Interviewer: The target is thioredoxin from unclassified Methanosarcinaceae: MSLELIDFSATWCGPCRMQKPILDELEKKYADKVNFRVVDIDELPDMARAFNIHAVPTLVVLVDGKEVSRFVGVSSKEKLETEIGKYL

The starting minibinder is: SPLLDEIAELLDEIKEKLEELKRKHGSDPRMARLIRFMMVNREWLKEMYEIFRERLENGVSEDEPYEGLTAKKLIEQMKEFKEYIEKLIAQ

The two are predicted to dock like this:
């Protein structure tokens, strides 16, 4: 089973900068169980389009390549831990 | 408050620059999508302005971070965002 969290982000995005330290903490704690990936919507616009991303940050949780949930806007560590914990 | 006045001014300037970007490049579908993302970012900046304004009215120092963000740091980010938009306008 593969568990991935994709952070759709942009360099100019204020709330993305607020989200980053939360994701850094989660990556430190869960790196051997969850694949963390950042997608910059300016650099990879086709990927953002493919996922129907309309706002940044948007966090998408994939299990075996299939989206199981998403979070639009800044999300707390607790909220994200609860979600990824469902699939550990 | 001089910091809140600066944030309000930057909100107006960013709106004007986004409208200019839309006028000059908005017919390109990829740019139109990017502009929509940037407009959503501006709505978040408006929310931050209201949060800092309410905190100041309730006696919280402007130096006190809101979830790691000070008013001064917000201003820096808004200037960077405006500069990014200006570069897109110029190509």
């Amino acid at each position: 089973m593969s568990l991935e969290l994709i952070d759709f982000s942009a360099t100019w995005c204020g709330p993305c900068r607020m989200q980053k330290p939360i994701l850094d903490e989660l990556e430190k704690k869960y790196a051997d169980k969850v694949n963390f990936r950042v997608v910059d919507i300016d650099e990879l616009p086709d990927m953002a389009r493919a996922f129907n991303i309309h706002a940044v940050p948007t966090l998408v949780v994939l299990v075996d390549g299939k989206e199981v949930s998403r979070f639009v806007g800044v999300s707390s560590k607790e909220k994200l831990e609860t979600e990824i914990g469902k699939y550990l | 408050s001089p910091l809140l006045d600066e944030i309000a001014e930057l909100l107006d300037e960013i709106k004007e620059k986004l409208e200019e970007l839309k006028r000059k490049h908005g017919s390109d579908p990829r740019m139109a999508r990017l502009i929509r993302f940037m407009m959503v970012n501006r709505e978040w900046l408006k929310e931050m302005y209201e949060i800092f304004r309410e905190r100041l009215e309730n006696g919280v120092s402007e130096d006190e971070p809101y979830e790691g963000l000070t008013a001064k740091k917000l201003i820096e980010q808004m200037k960077e965002f405006k500069e990014y938009i200006e570069k897109l306008i110029a190509q």

Designer: All structures and binding changes here are computed, and none is measured.

Interviewer: The first candidate is Y84F. The binder's Y84, in helix 3, lies against the target's W12 and hydrogen-bonds to its D42. What happens?

Designer: It is expected to be a weaker binder, so the start remains the parent. F84 still touches W12 but loses the hydrogen bond. A wholly nonpolar ring may be a poor neighbour for the charged D42.

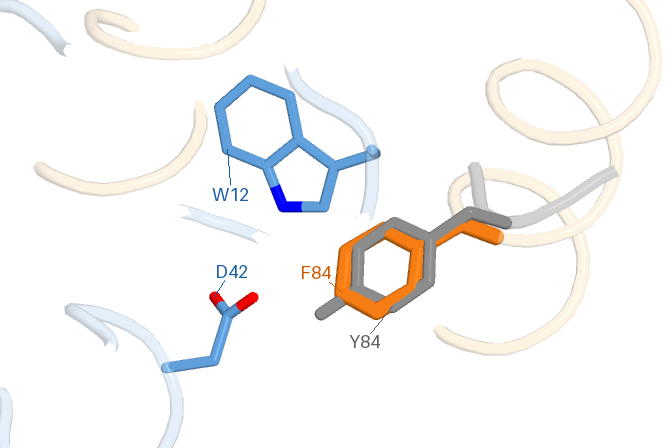
Y84F beside target W12 and D42, with the old side chain gray, the new one orange and target residues blue. These views use one predicted model apiece and draw its polar contacts as dashes; a bond that most other predictions lack is treated as absent in the text.

Interviewer: What about L34H+N41A, in helix 2? Both old residues touch target W12, and N41 hydrogen-bonds to the backbone of target G14.

Designer: We expect a far weaker binder, and both edits are dropped. No reliable bound arrangement emerges. Either edit could be responsible.

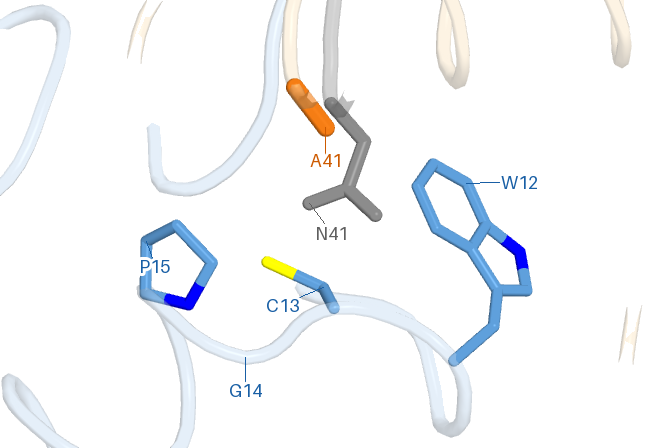
N41A with target W12, C13, G14 and P15.

Interviewer: E67Q changes a loop residue that only grazes target M18.

Designer: Predicted binding is about the same, so the parent stays. Q67 rests more fully against M18, apparently to little effect.

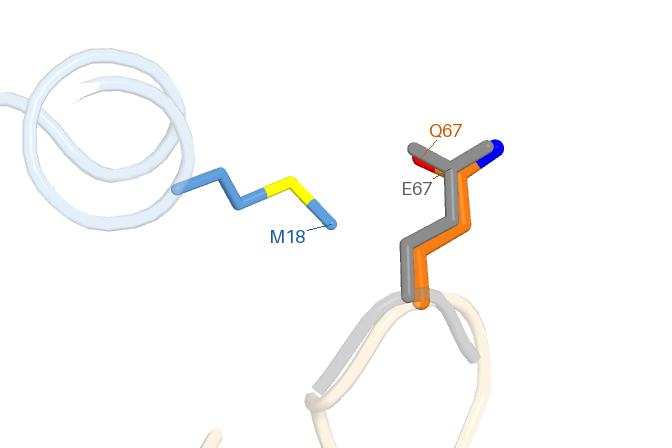
E67Q beside target M18.

Interviewer: And N41G, at the asparagine touching target W12 and bonding to G14?

Designer: That candidate is expected to bind far more weakly and is discarded. Its placement on the target is uncertain. Glycine, like alanine, has no side chain able to make that hydrogen bond, which suggests the amide is an anchor. Glycine may also loosen the helix.

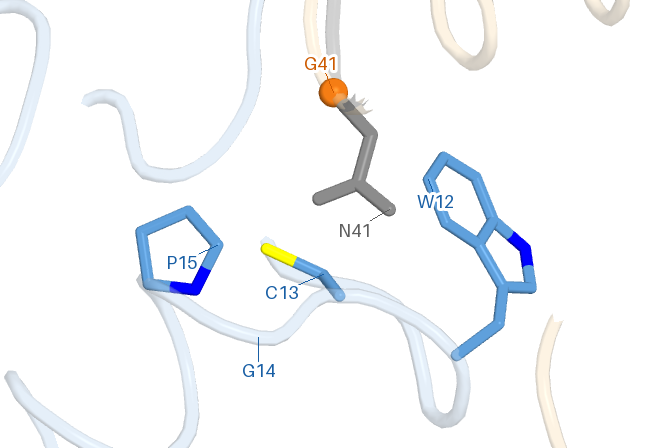
N41G laid onto the parent's pose, with target W12, C13, G14 and P15.

Interviewer: Q77V+F81Q alters helix 3, where Q77 touches target R17 and F81 touches target W12.

Designer: A weaker binder is expected, so neither is kept. V77 meets the target's G14 and M18 instead, and Q81 hardly reaches W12. The binder's W44 and E67 pick up target V74 and S76 respectively, while its R33 leaves R49, N41 leaves W12 and W44 leaves G14. The binder seems to shift to a poorer fit, though neither edit alone can be blamed.

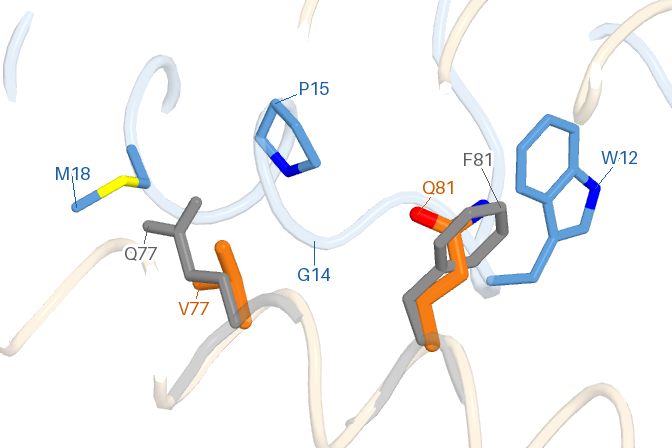
Q77V+F81Q, with the old binder laid onto the new pose, near target W12, G14, P15 and M18.

Interviewer: How about E67N+L69I in the loop? E67 brushes target M18, and L69 sits against it.

Designer: The pair is expected to make a weaker binder and is set aside. Both new residues touch M18, so the contacts don't explain the loss.

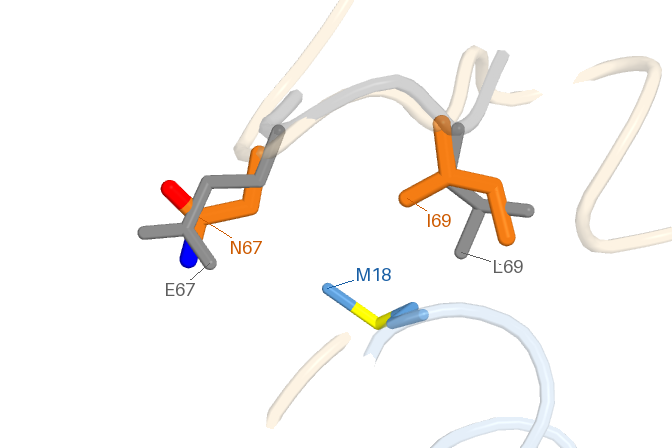
E67N+L69I beside target M18.

Interviewer: L69R replaces that same leucine on target M18.

Designer: Expected binding is weaker, and the leucine stays. The position of the bound design is doubtful. A positive charge may be unwelcome beside the nonpolar M18 and the target's positive R17.

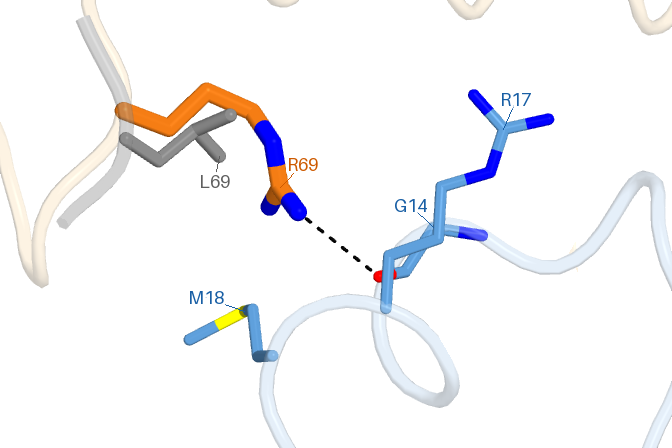
L69R with target G14, R17 and M18.

Interviewer: What does Y84H do to the tyrosine that contacts target W12 and bonds to D42?

Designer: It is expected to give a stronger binder, which becomes the parent. H84 keeps the W12 contact without the D42 bond, and the binder's L34 eases off W12. Since phenylalanine also lacks that bond, its loss alone cannot explain both results. A smaller, polar ring may suit this spot better.

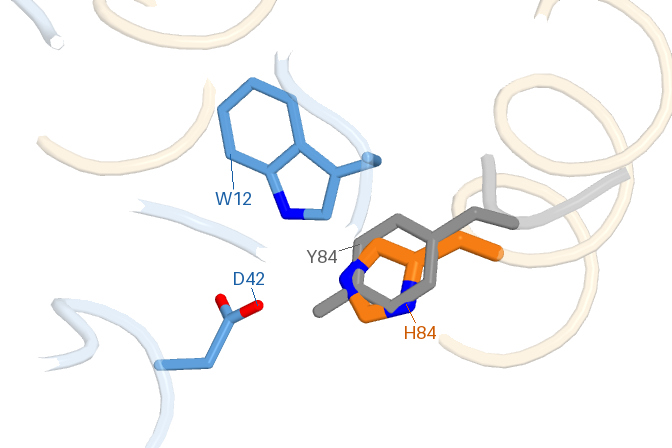
Y84H beside target W12 and D42.

Interviewer: F37M+M38L is in helix 2. F37 spans the target's W12, I41 and I53 through V56, while M38 touches W12.

Designer: This is expected to be a stronger binder, and both edits join the parent. M37 covers just I41, H54 and A55, and L38 stays on W12. The binder's Q77 gains a hydrogen bond to target R17, although its L69 leaves M18 and its R30 nears the like-charged R49. Flexible methionine may let the helix seat better, but the credit can't be divided between the edits.

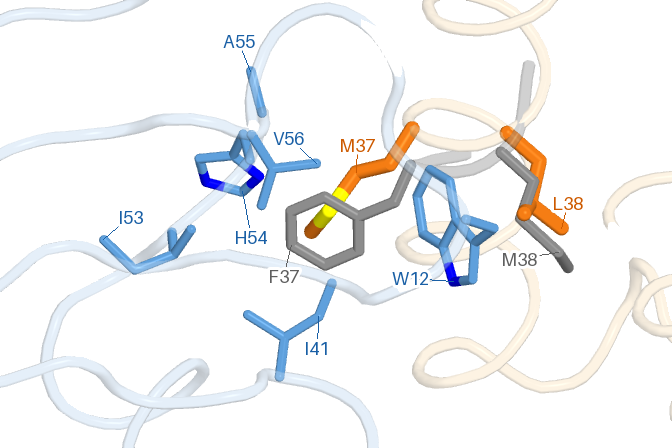
F37M+M38L with target W12, I41, I53, H54, A55 and V56.

Interviewer: W44S changes the helix 2 tryptophan lying over target G14, P15 and M18.

Designer: The prediction is a far weaker binder, so W44 stays. No dependable complex is modelled. Serine is probably much too small to cover the nonpolar patch beneath that broad ring.

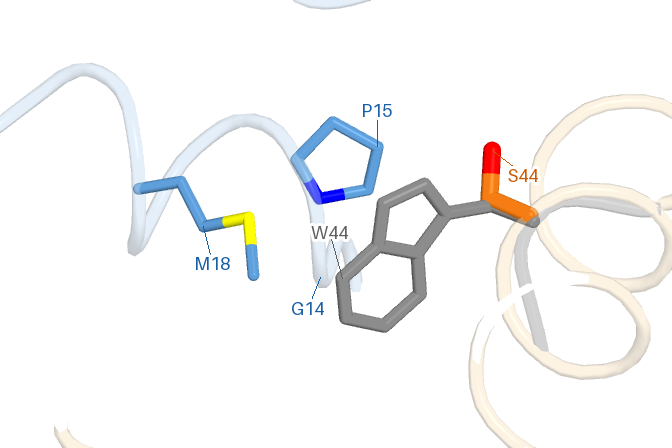
W44S laid onto the parent's pose, with target G14, P15 and M18.

Interviewer: And L38V, at the leucine against target W12?

Designer: It is expected to be a much weaker binder and is dropped. V38 still touches W12. The binder's H84 gains a hydrogen bond to W12, E67 reaches M18 and R30 moves away from R49, but Q77 loses its bond to R17. Valine is shorter and less comfortable in a helix, so it may disturb the seating.

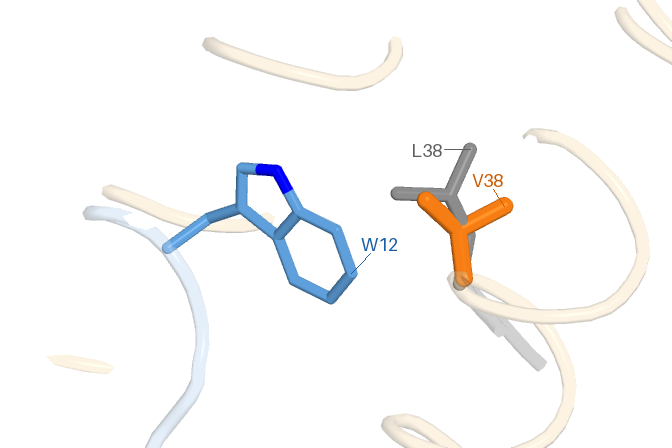
L38V beside target W12.

Interviewer: In Q77L+H84L, the old glutamine hydrogen-bonds to target R17 and the old histidine touches target W12.

Designer: Far weaker binding is expected, and the parent is unchanged. There is no trustworthy pose to inspect. Both edits put nonpolar side chains near target charges, a plausible cost, but their effects can't be separated.

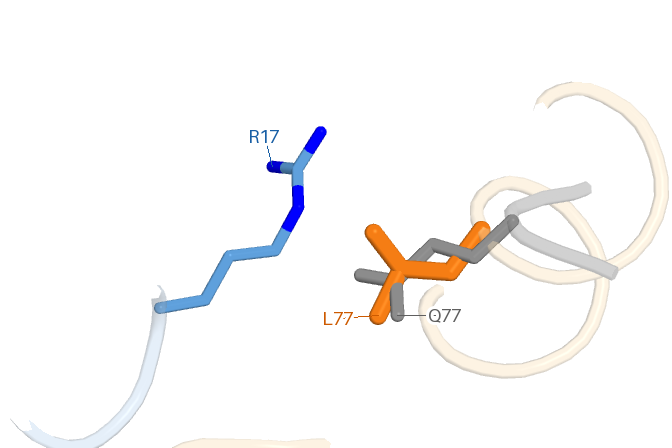
Q77L beside target R17.

Interviewer: L34F enlarges a residue that now only skims target W12 and D42.

Designer: We expect a much weaker binder, so L34 remains. The complex is too uncertain to give contacts. Perhaps there is no room for a ring, which would also fit the earlier candidate with histidine here.

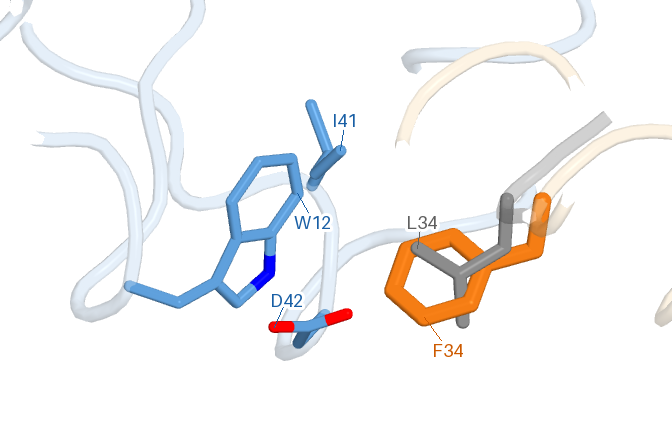
L34F with target W12, I41 and D42.

Interviewer: What about Q77E, at the glutamine that touches and hydrogen-bonds to target R17?

Designer: It is expected to be a weaker binder and isn't kept. E77 stays against R17 and forms a salt bridge, so the contacts alone don't account for this. Pulling a charge away from water may cost more than the pairing repays.

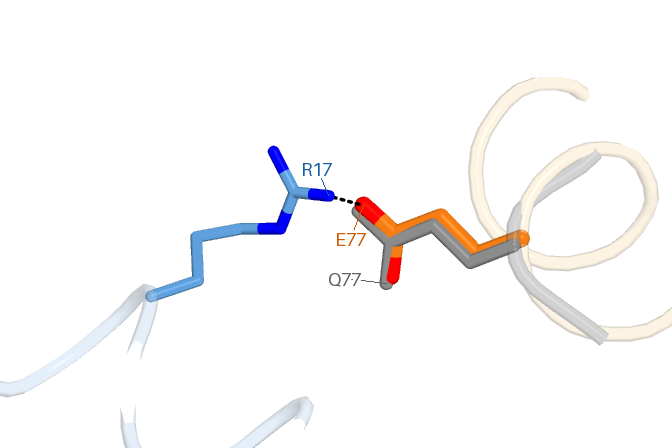
Q77E beside target R17.

Interviewer: R33L+F81V comes next. R33, in helix 2, now hydrogen-bonds to the backbone of target I53, and F81 touches target W12.

Designer: Together they are expected to weaken binding, and both are dropped. L33 trades its bond for contact with target H54, while V81 still meets W12. The binder's L34 and E67 gain contact with W12 and M18 respectively, but Q77 loses its bond to R17. The lost hydrogen bonds or the smaller residue at 81 could be the cause.

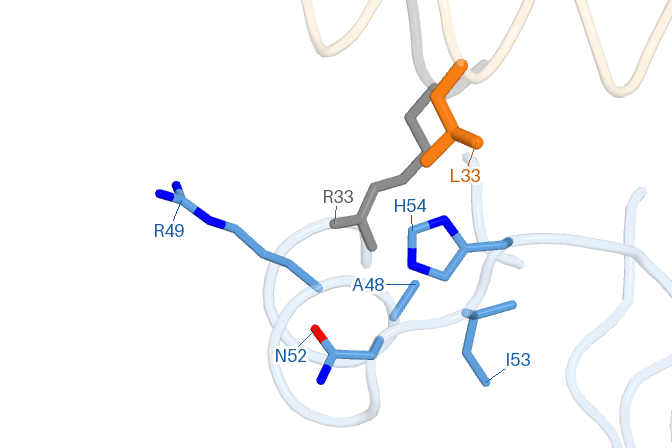
R33L with target A48, R49, N52, I53 and H54.

Interviewer: And Q77R, replacing the glutamine bonded to target R17?

Designer: A far weaker binder is expected, so glutamine stays. R77 lies against R17, positive beside positive, and the binder's R33 loses its bond to I53. Repulsion is the likely reason. Taken with glutamate, this suggests the site prefers a neutral hydrogen-bonding partner.

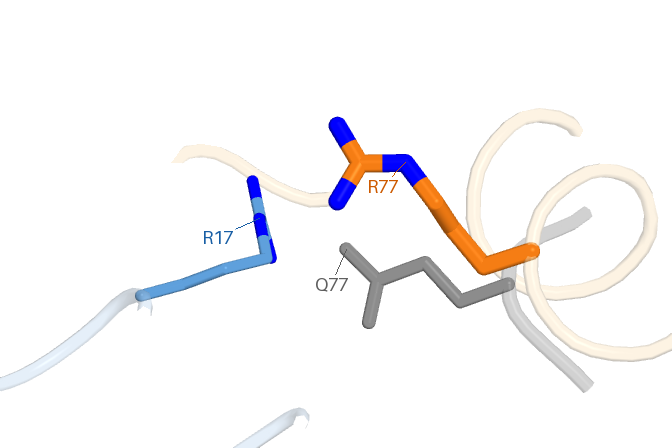
Q77R beside target R17.

Interviewer: V40Q changes a helix 2 residue with no consistent target contact.

Designer: This candidate is expected to be a stronger binder and becomes the parent. Q40 just reaches the target's H54 and A55. A longer polar side chain may suit this edge, and glutamine favors helices more than valine does, but such light contact doesn't settle the reason.

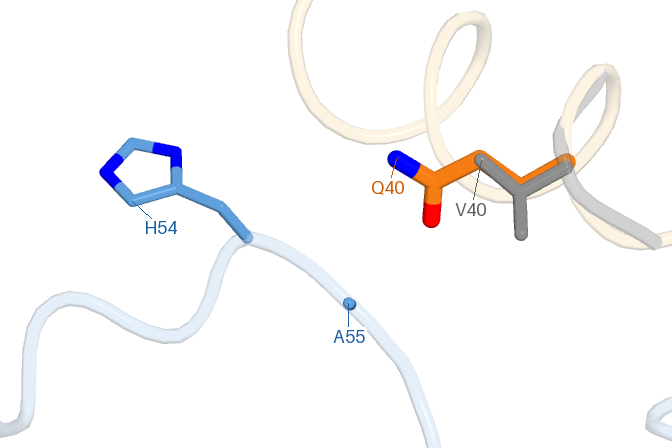
V40Q beside target H54 and A55.

Interviewer: Which design is best overall?

Designer: The one carrying F37M+M38L+V40Q+Y84H. It is expected to be a far stronger binder than the start, and its interface is modelled with confidence: SPLLDEIAELLDEIKEKLEELKRKHGSDPRMARLIRMLMQNREWLKEMYEIFRERLENGVSEDEPYEGLTAKKLIEQMKEFKEHIEKLIAQ

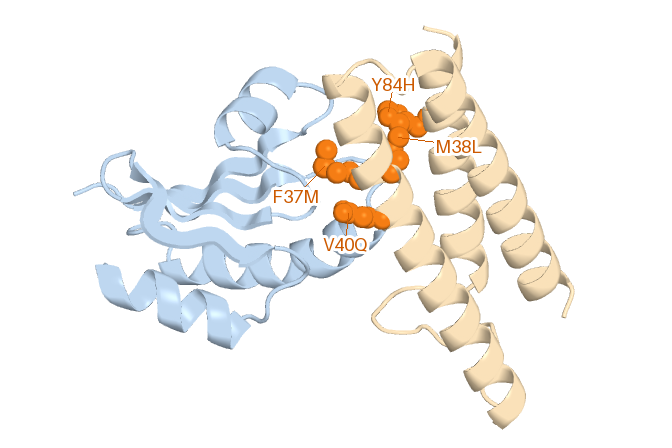
The final complex, with the target pale blue, the binder pale orange and side chains that differ from the start as orange spheres.

Interviewer: What does this target want from a binder?

Designer: The predictions favor surrounding the target's W12 with the binder's L38, N41, F81 and H84, using leucine rather than valine at 38 and a small polar ring at 84. The amide of N41 appears central, bonding to the backbone of W12 and G14 in the final model. Position 44 wants a broad ring over target G14, P15 and M18, with the binder's Y66 also touching M18.

They also favor neutral glutamine at 77 facing target R17. Along the target's I53 to A55 loop, the best design uses R33 for hydrogen bonds, M37 for nonpolar contact and Q40 at the edge, though the edit at 37 appears only with L38.

The predictions argue against shrinking binder positions 41 or 44, a ring at 34, arginine at 69, either charge at 77 and a wholly nonpolar side chain at 84. An added contact, even a salt bridge, does not by itself mean stronger predicted binding.